The target is an EthD domain-containing protein from Pyricularia.

Target sequence: MLSTTPSPVTIIAFVSRKPGTTLEDFKTYFETKHAPWVISLVEAGCGPQVLPLSYARYYLNDGRPATLPVGPGDYDAVSCVTFRDMQHRDAYLAEITKRYEAIGADEETFMDRSRLKVMTCSDMTW

Starting nanobody binder, numbered sequentially along the chain: DVQLVESGGGLVQAGGSLRLSCAASGFTHPELLTYWGRQAPGKGREWVSGILVIFDVPAYASSVKGRFTISRDNAKNTLYLQMNNLKPEDTALYYCARNVKSRGKSRYWGQGTQVTVSS

Computed backbone of the complex, before any changes:
Amino acid sequence: MLSTTPSPVTIIAFVSRKPGTTLEDFKTYFETKHAPWVISLVEAGCGPQVLPLSYARYYLNDGRPATLPVGPGDYDAVSCVTFRDMQHRDAYLAEITKRYEAIGADEETFMDRSRLKVMTCSDMTW
Amino acid sequence: DVQLVESGGGLVQAGGSLRLSCAASGFTHPELLTYWGRQAPGKGREWVSGILVIFDVPAYASSVKGRFTISRDNAKNTLYLQMNNLKPEDTALYYCARNVKSRGKSRYWGQGTQVTVSS
Repeated sequence: MLSTTPSPVTIIAFVSRKPGTTLEDFKTYFETKHAPWVISLVEAGCGPQVLPLSYARYYLNDGRPATLPVGPGDYDAVSCVTFRDMQHRDAYLAEITKRYEAIGADEETFMDRSRLKVMTCSDMTW
Repeated sequence: DVQLVESGGGLVQAGGSLRLSCAASGFTHPELLTYWGRQAPGKGREWVSGILVIFDVPAYASSVKGRFTISRDNAKNTLYLQMNNLKPEDTALYYCARNVKSRGKSRYWGQGTQVTVSS
């Protein structure tokens, strides 16, 4: 049998800033406080082998005017967390689940959790 | 009138089993997280097992992994915890909790059900 390694799995999250915060403050907190802290919690819980292959954050407005208008309630960032396979993703998510109350409380300080959308992508093609 | 009501606790000998239930009612916002916690006398609250709902992936504290199984019955809006091979250190007040997708109050928990494991 000629089989291939399963395609990488990506969790995509669409994130809006907390009302009343600036884009600069939102980005600074996400990059310097929240994201590193979440990674450190996962590593402390299960070691480095459970960490994602990558954890990218794409900011949709870096303080410049948008080049393409989008509707009300636009997102401010898209995060992409990539794993080797579904088993790797599930191991990471188990660590997140254990700590979600604390992680969620931190999210409330800088993002609008009521608008958060999250999905898993496993059929990515080029 | 949002409620989380636990049941199924009791006195059981070490090595025994119990099944806890948590009935939810009155919720109008989508669930993000649902979990069981416990609090032993003289100790702080301990996270036991949970499900981050959108992924439907269960997670367990290391102290209960392999012995406890969390599950949900969406038709009954009920969360379960099957506890097998119980140990005296599992003695605690067990409570369920739910986080919902809401800009207002988003965190809820029940009053708990007592589990006592005798040697």

All structures and binding effects described here are predicted by computation, and none is measured.

Where does a mutant swapping binder glycine 50 to leucine land relative to the reference, the best design so far and at present the starting nanobody? Far below it in predicted binding. Gly50, in CDR2, only grazes target Thr97, and with leucine the binder cannot be placed reliably. The likely reason is that a bulky side chain has no room so near the target's helix.

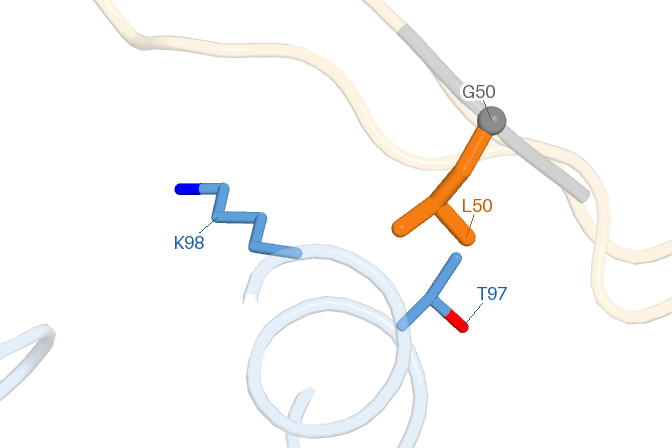
Glycine 50 to leucine is overlaid on the reference pose near target Thr97 and Lys98, with the old residue gray, the new one orange and the target blue. The close-ups each come from a single predicted structure, whose polar contacts are dashed; the description keeps to bonds found in a majority of the models.

If we swap leucine 33 to glycine, do we lose affinity? No, we are predicted to gain it, and this mutant becomes the reference. Leu33, in CDR1, rests against target Tyr100, which glycine hardly reaches. Binder Leu32, Leu52 and Ile54 gain contacts with target Leu116, Ile96 and Thr120, respectively. Meanwhile binder Tyr35 loses its hydrogen bond to target Glu101, and binder Phe55 leaves target Ile11 and Val118. Removing bulk may let the neighbouring loops settle better overall.

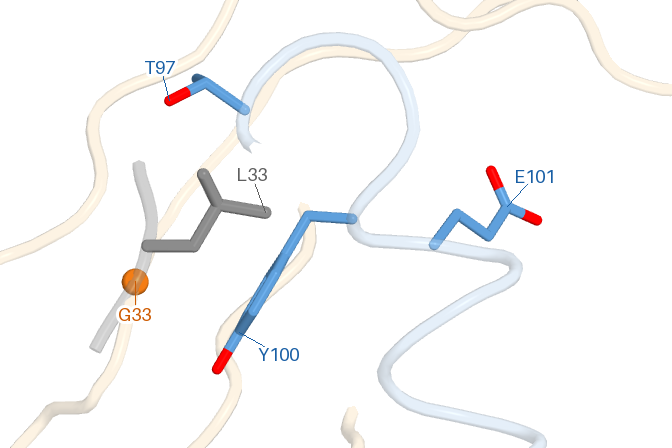
Leucine 33 to glycine is shown with target Thr97, Tyr100 and Glu101.

With lysine 101 to arginine, is binding to the target tightened or loosened? Greatly loosened, according to the prediction. Both CDR3 residues lie against target Ser114 and hydrogen-bond to the backbone of target Leu116. The charge is also unchanged, and the contacts do not explain the drop.

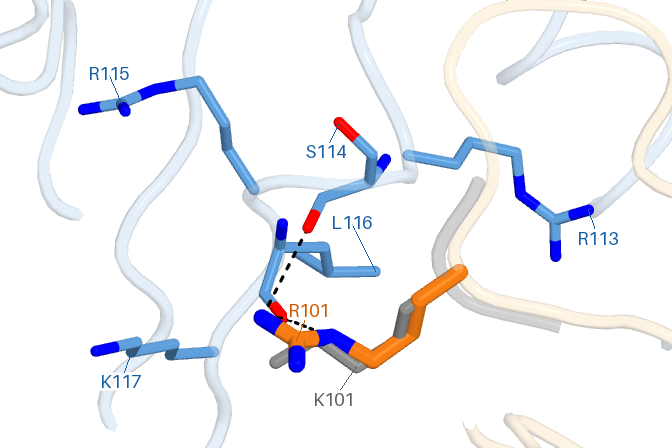
Lysine 101 to arginine is shown with target Arg113 through Lys117.

Is asparagine 99 to serine favourable or unfavourable for binding? Strongly unfavourable, as modelled. Asn99, in CDR3, sits against target Tyr100 and Arg113 and hydrogen-bonds to the latter. Serine keeps that bond and the tyrosine contact but no longer nestles against the arginine, and CDR2 contacts shift too. It may be too short to fill this space.

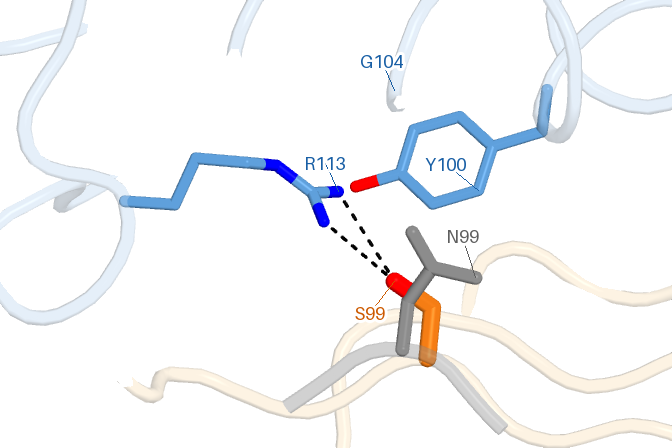
Asparagine 99 to serine is shown with target Tyr100, Gly104 and Arg113.

Where does the serine 106 to glutamate mutant land relative to the reference? Far below it in computed binding. Ser106, in CDR3, hydrogen-bonds to target Glu108 and Arg113, whereas the mutant yields no trustworthy model of the complex. A longer, negative side chain plausibly crowds this spot and repels target Glu108.

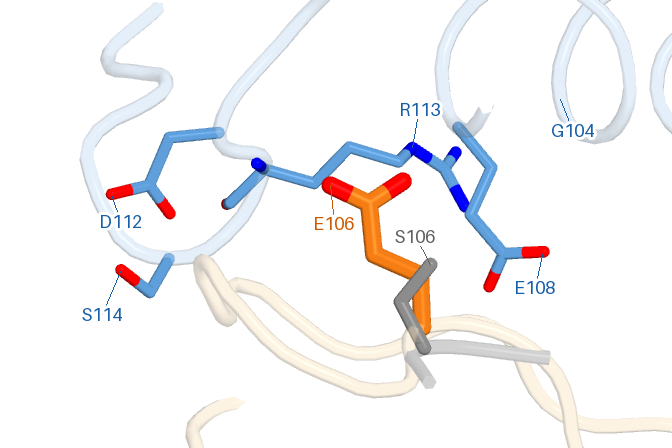
Serine 106 to glutamate is overlaid on the reference pose near target Glu108, Asp112 and Arg113.

If we swap tyrosine 35 to histidine and serine 102 to threonine, do we lose affinity? Yes, predicted affinity falls sharply. In the reference, Tyr35 of CDR1 leans on target Glu101, and Ser102 of CDR3 forms a backbone-to-backbone hydrogen bond with target Ser114. The mutant's placement is uncertain, and this pair alone cannot tell us which swap is responsible.

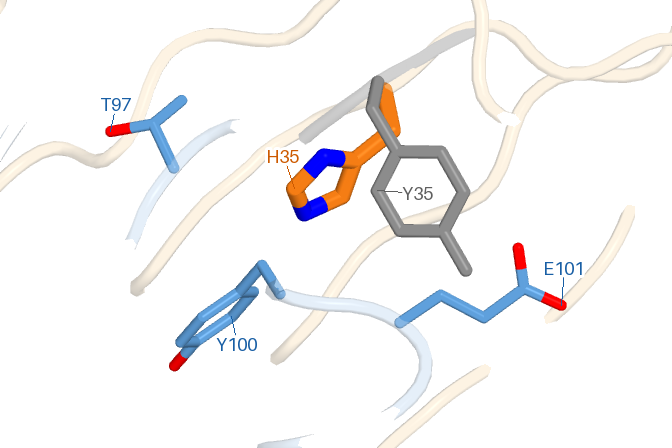
Tyrosine 35 to histidine is overlaid on the reference pose near target Thr97, Tyr100 and Glu101.

With binder glycine 104 to serine, is binding tightened or loosened? Much loosened, by the look of the model. Either residue in this CDR3 position only brushes target Glu108, so local contacts offer no explanation, although some CDR2 contacts rearrange farther away.

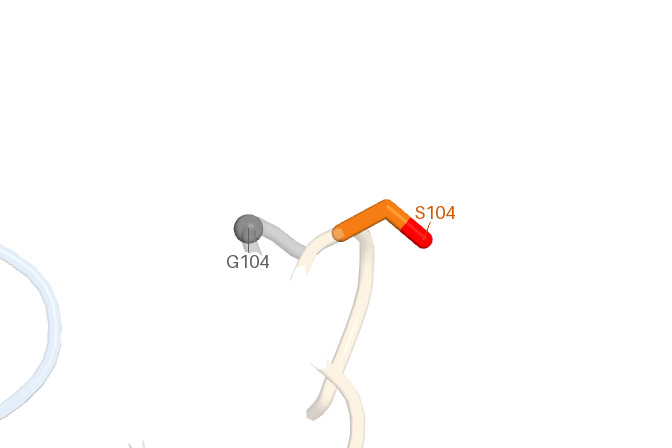
Glycine 104 to serine is shown with no target residue near enough to draw.

Is swapping leucine 52 to histidine along with isoleucine 54 to tryptophan favourable or unfavourable? Highly unfavourable for predicted binding. In CDR2, Leu52 touches target Ile96, Thr97 and Tyr100, while histidine keeps only the tyrosine. Binder Ile54 lies along target Val118, Met119 and Thr120, while tryptophan keeps only the valine. The backbone bond from binder Ser102 to target Ser114 also disappears. The rings may fit this surface poorly, but their effects cannot be separated.

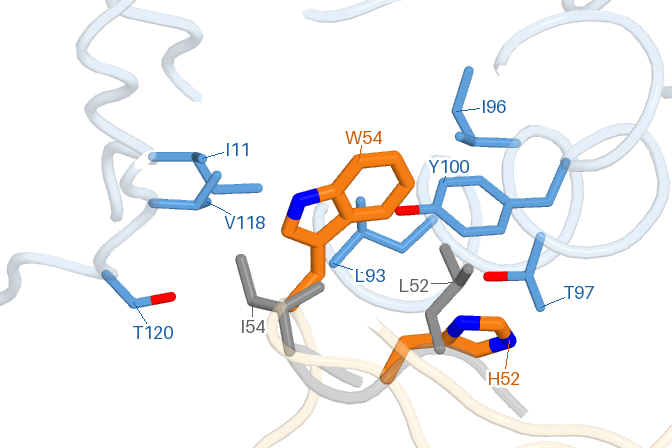
Leucine 52 to histidine and isoleucine 54 to tryptophan are shown with target Ile96, Thr97, Tyr100, Val118 and Thr120.

Where does a mutant with lysine 101 to histidine and serine 102 to aspartate land? Far below the reference, the prediction says. The original binder residues hydrogen-bond to the target backbone at Leu116 and Ser114, and the mutant finds no dependable bound arrangement. Either swap, or both, may disturb this part of CDR3.

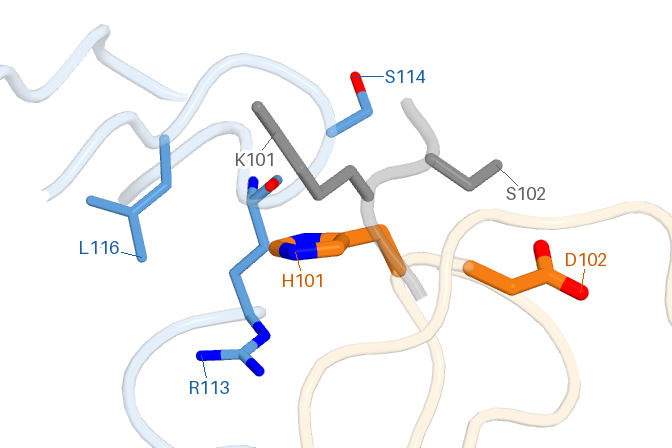
Lysine 101 to histidine and serine 102 to aspartate are shown with target Arg113, Ser114 and Leu116.

If we swap tyrosine 35 to histidine alone, do we lose affinity? Yes, expected affinity drops steeply, and the binder's position is again uncertain. This swap is therefore damaging even without threonine at binder position 102. The smaller ring probably cannot reproduce the way tyrosine rests on target Glu101.

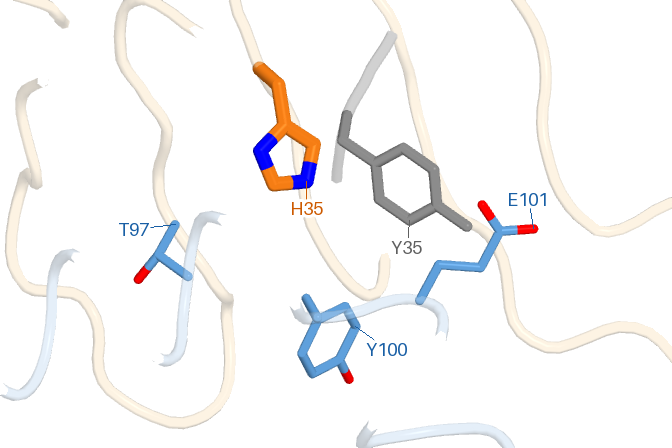
Tyrosine 35 to histidine is shown with target Thr97, Tyr100 and Glu101.

With isoleucine 54 to aspartate and serine 102 to alanine, is binding tightened or loosened? Tightened, as computed, and both swaps enter the reference. Binder Asp54 gives up isoleucine's contacts along the target strand, just skimming Val118, while binder Ala102 keeps the backbone bond to target Ser114. Binder Tyr35 regains its hydrogen bond to target Glu101, and framework Trp47 gains one to the backbone of target Thr97. Binder Phe55 trades target Asp90 and Ala94 for Ile11. This resettling may explain the gain, but neither swap can be credited alone.

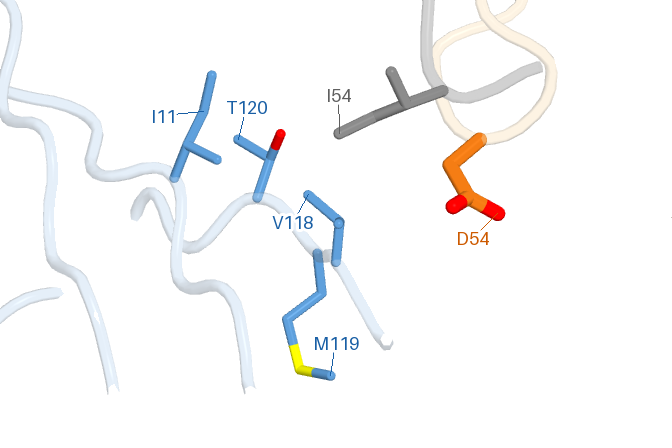
Isoleucine 54 to aspartate is shown with target Ile11, Val118, Met119 and Thr120.

Is asparagine 99 to histidine favourable or unfavourable for binding? Favourable in the prediction, making this mutant the reference. Binder His99 preserves asparagine's contacts with target Tyr100 and Arg113, and adds both packing and a hydrogen bond with target Glu101. With two ring nitrogens, histidine seems able to bridge the acidic and basic side chains.

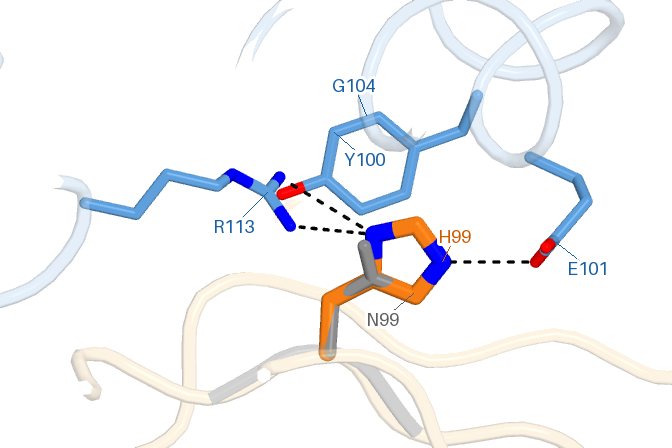
Asparagine 99 to histidine is shown with target Tyr100, Glu101 and Arg113.

Where does the leucine 52 to valine mutant land relative to the reference? Below it in modelled binding. Both side chains meet target Thr97 and Tyr100, so no lost contact accounts for the decline. The shorter valine may simply fit less snugly.

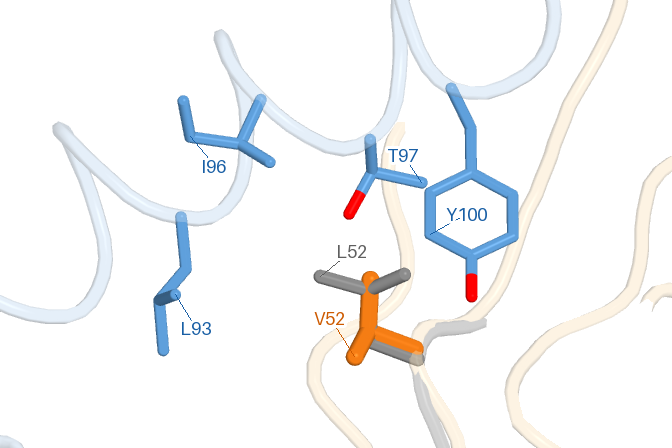
Leucine 52 to valine is shown with target Leu93, Ile96, Thr97 and Tyr100.

If we swap histidine 99 to glutamate, do we lose affinity? Yes, the predicted loss is large. Glutamate forms a salt bridge with target Arg113 and still touches target Tyr100, but loses histidine's hold on target Glu101. Binder Arg107 also ends up near the like-charged target Arg113. Placing one acid beside another probably costs more than the salt bridge returns.

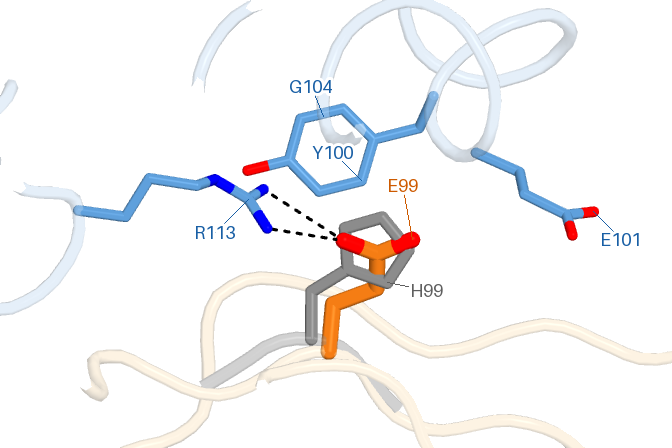
Histidine 99 to glutamate is shown with target Tyr100, Glu101 and Arg113.

With histidine 99 to aspartate, is binding tightened or loosened? Loosened a great deal in the model. The shorter acid likewise pairs with target Arg113 and loses target Glu101, and binder Trp47 loses its bond to target Thr97. Two acids of different lengths faring alike suggests that negative charge is the problem.

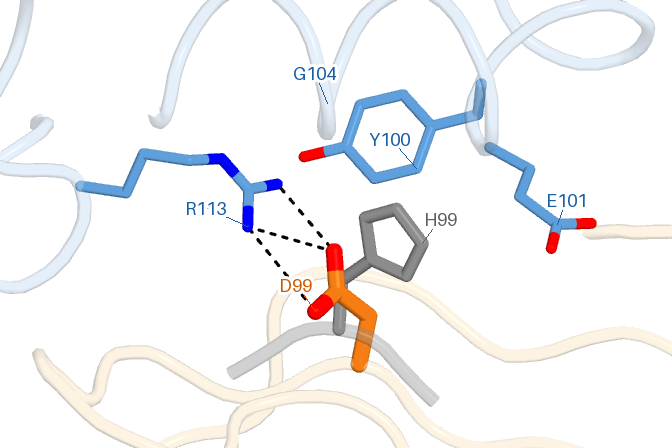
Histidine 99 to aspartate is shown with target Tyr100, Glu101 and Arg113.

Is serine 106 to tyrosine favourable or unfavourable for binding? It is predicted to be very unfavourable. Tyrosine still touches target Glu108 but loses serine's hydrogen bonds to that residue and to target Arg113. The backbone bond between binder Ala102 and target Ser114 goes too. As with glutamate here, the side chain appears too large for a site suited to a small hydroxyl group.

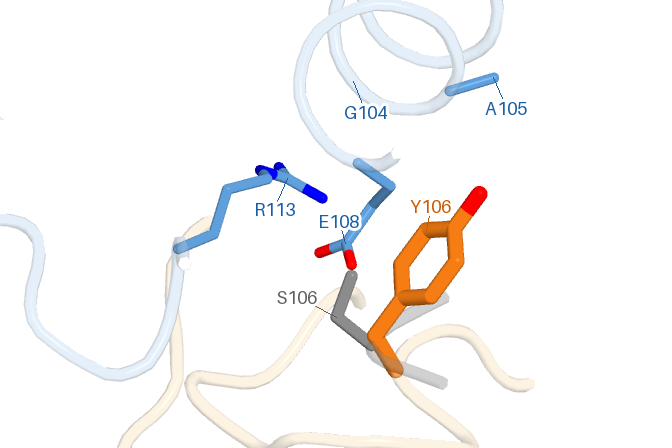
Serine 106 to tyrosine is shown with target Gly104, Ala105, Glu108 and Arg113.

Where does a mutant swapping binder glycine 104 to histidine land? About on par in predicted binding, so the reference stays. Like glycine, histidine scarcely reaches target Glu108, although binder Arg107 loses its contact with target Gly104 and a backbone hydrogen bond to target Glu108. Glycine is thus not strictly required, and size alone is unlikely to explain serine's result in an earlier reference.

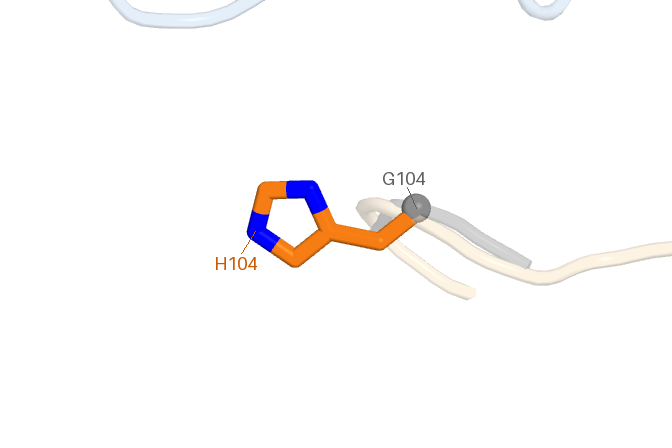
Glycine 104 to histidine is shown with no target residue near enough to draw.

The best design overall carries leucine 33 to glycine, isoleucine 54 to aspartate, asparagine 99 to histidine and serine 102 to alanine. It is predicted to bind far better than the starting nanobody, and its interface is modelled with confidence.

Final sequence: DVQLVESGGGLVQAGGSLRLSCAASGFTHPELGTYWGRQAPGKGREWVSGILVDFDVPAYASSVKGRFTISRDNAKNTLYLQMNNLKPEDTALYYCARHVKARGKSRYWGQGTQVTVSS

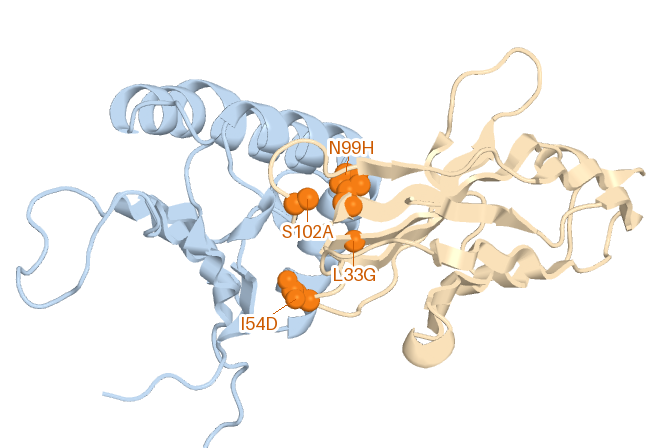
The final complex shows the target in pale blue and the binder in pale orange, with the changed side chains as orange spheres.

Against this target, the predictions favour a polar network in CDR3. Binder His99 bridges target Glu101 and Arg113, and the small binder Ser106 links target Glu108 and Arg113. Positive side chains meet the acids, with binder Arg103 pairing with target Asp112 and binder Arg107 with target Glu101 and Glu108, though neither arginine is tested by a swap. Binder Lys101 and the backbone at position 102 hold the target backbone at Leu116 and Ser114.

Elsewhere they favour aromatic and hydrophobic side chains: binder Tyr35 on target Glu101, binder Trp47 and Leu52 around target Thr97, and binder Phe55 against target Ile11, Leu93 and Val118. Glycine is preferred to leucine at binder positions 33 and 50, and position 54 need not be hydrophobic, at least alongside Ala102.

In the binder, the predictions argue against acids or serine at 99, large side chains at 106, histidine at 35, valine at 52 and serine at 104. Even arginine for lysine at 101 is disfavoured, although it keeps the same charge and contacts.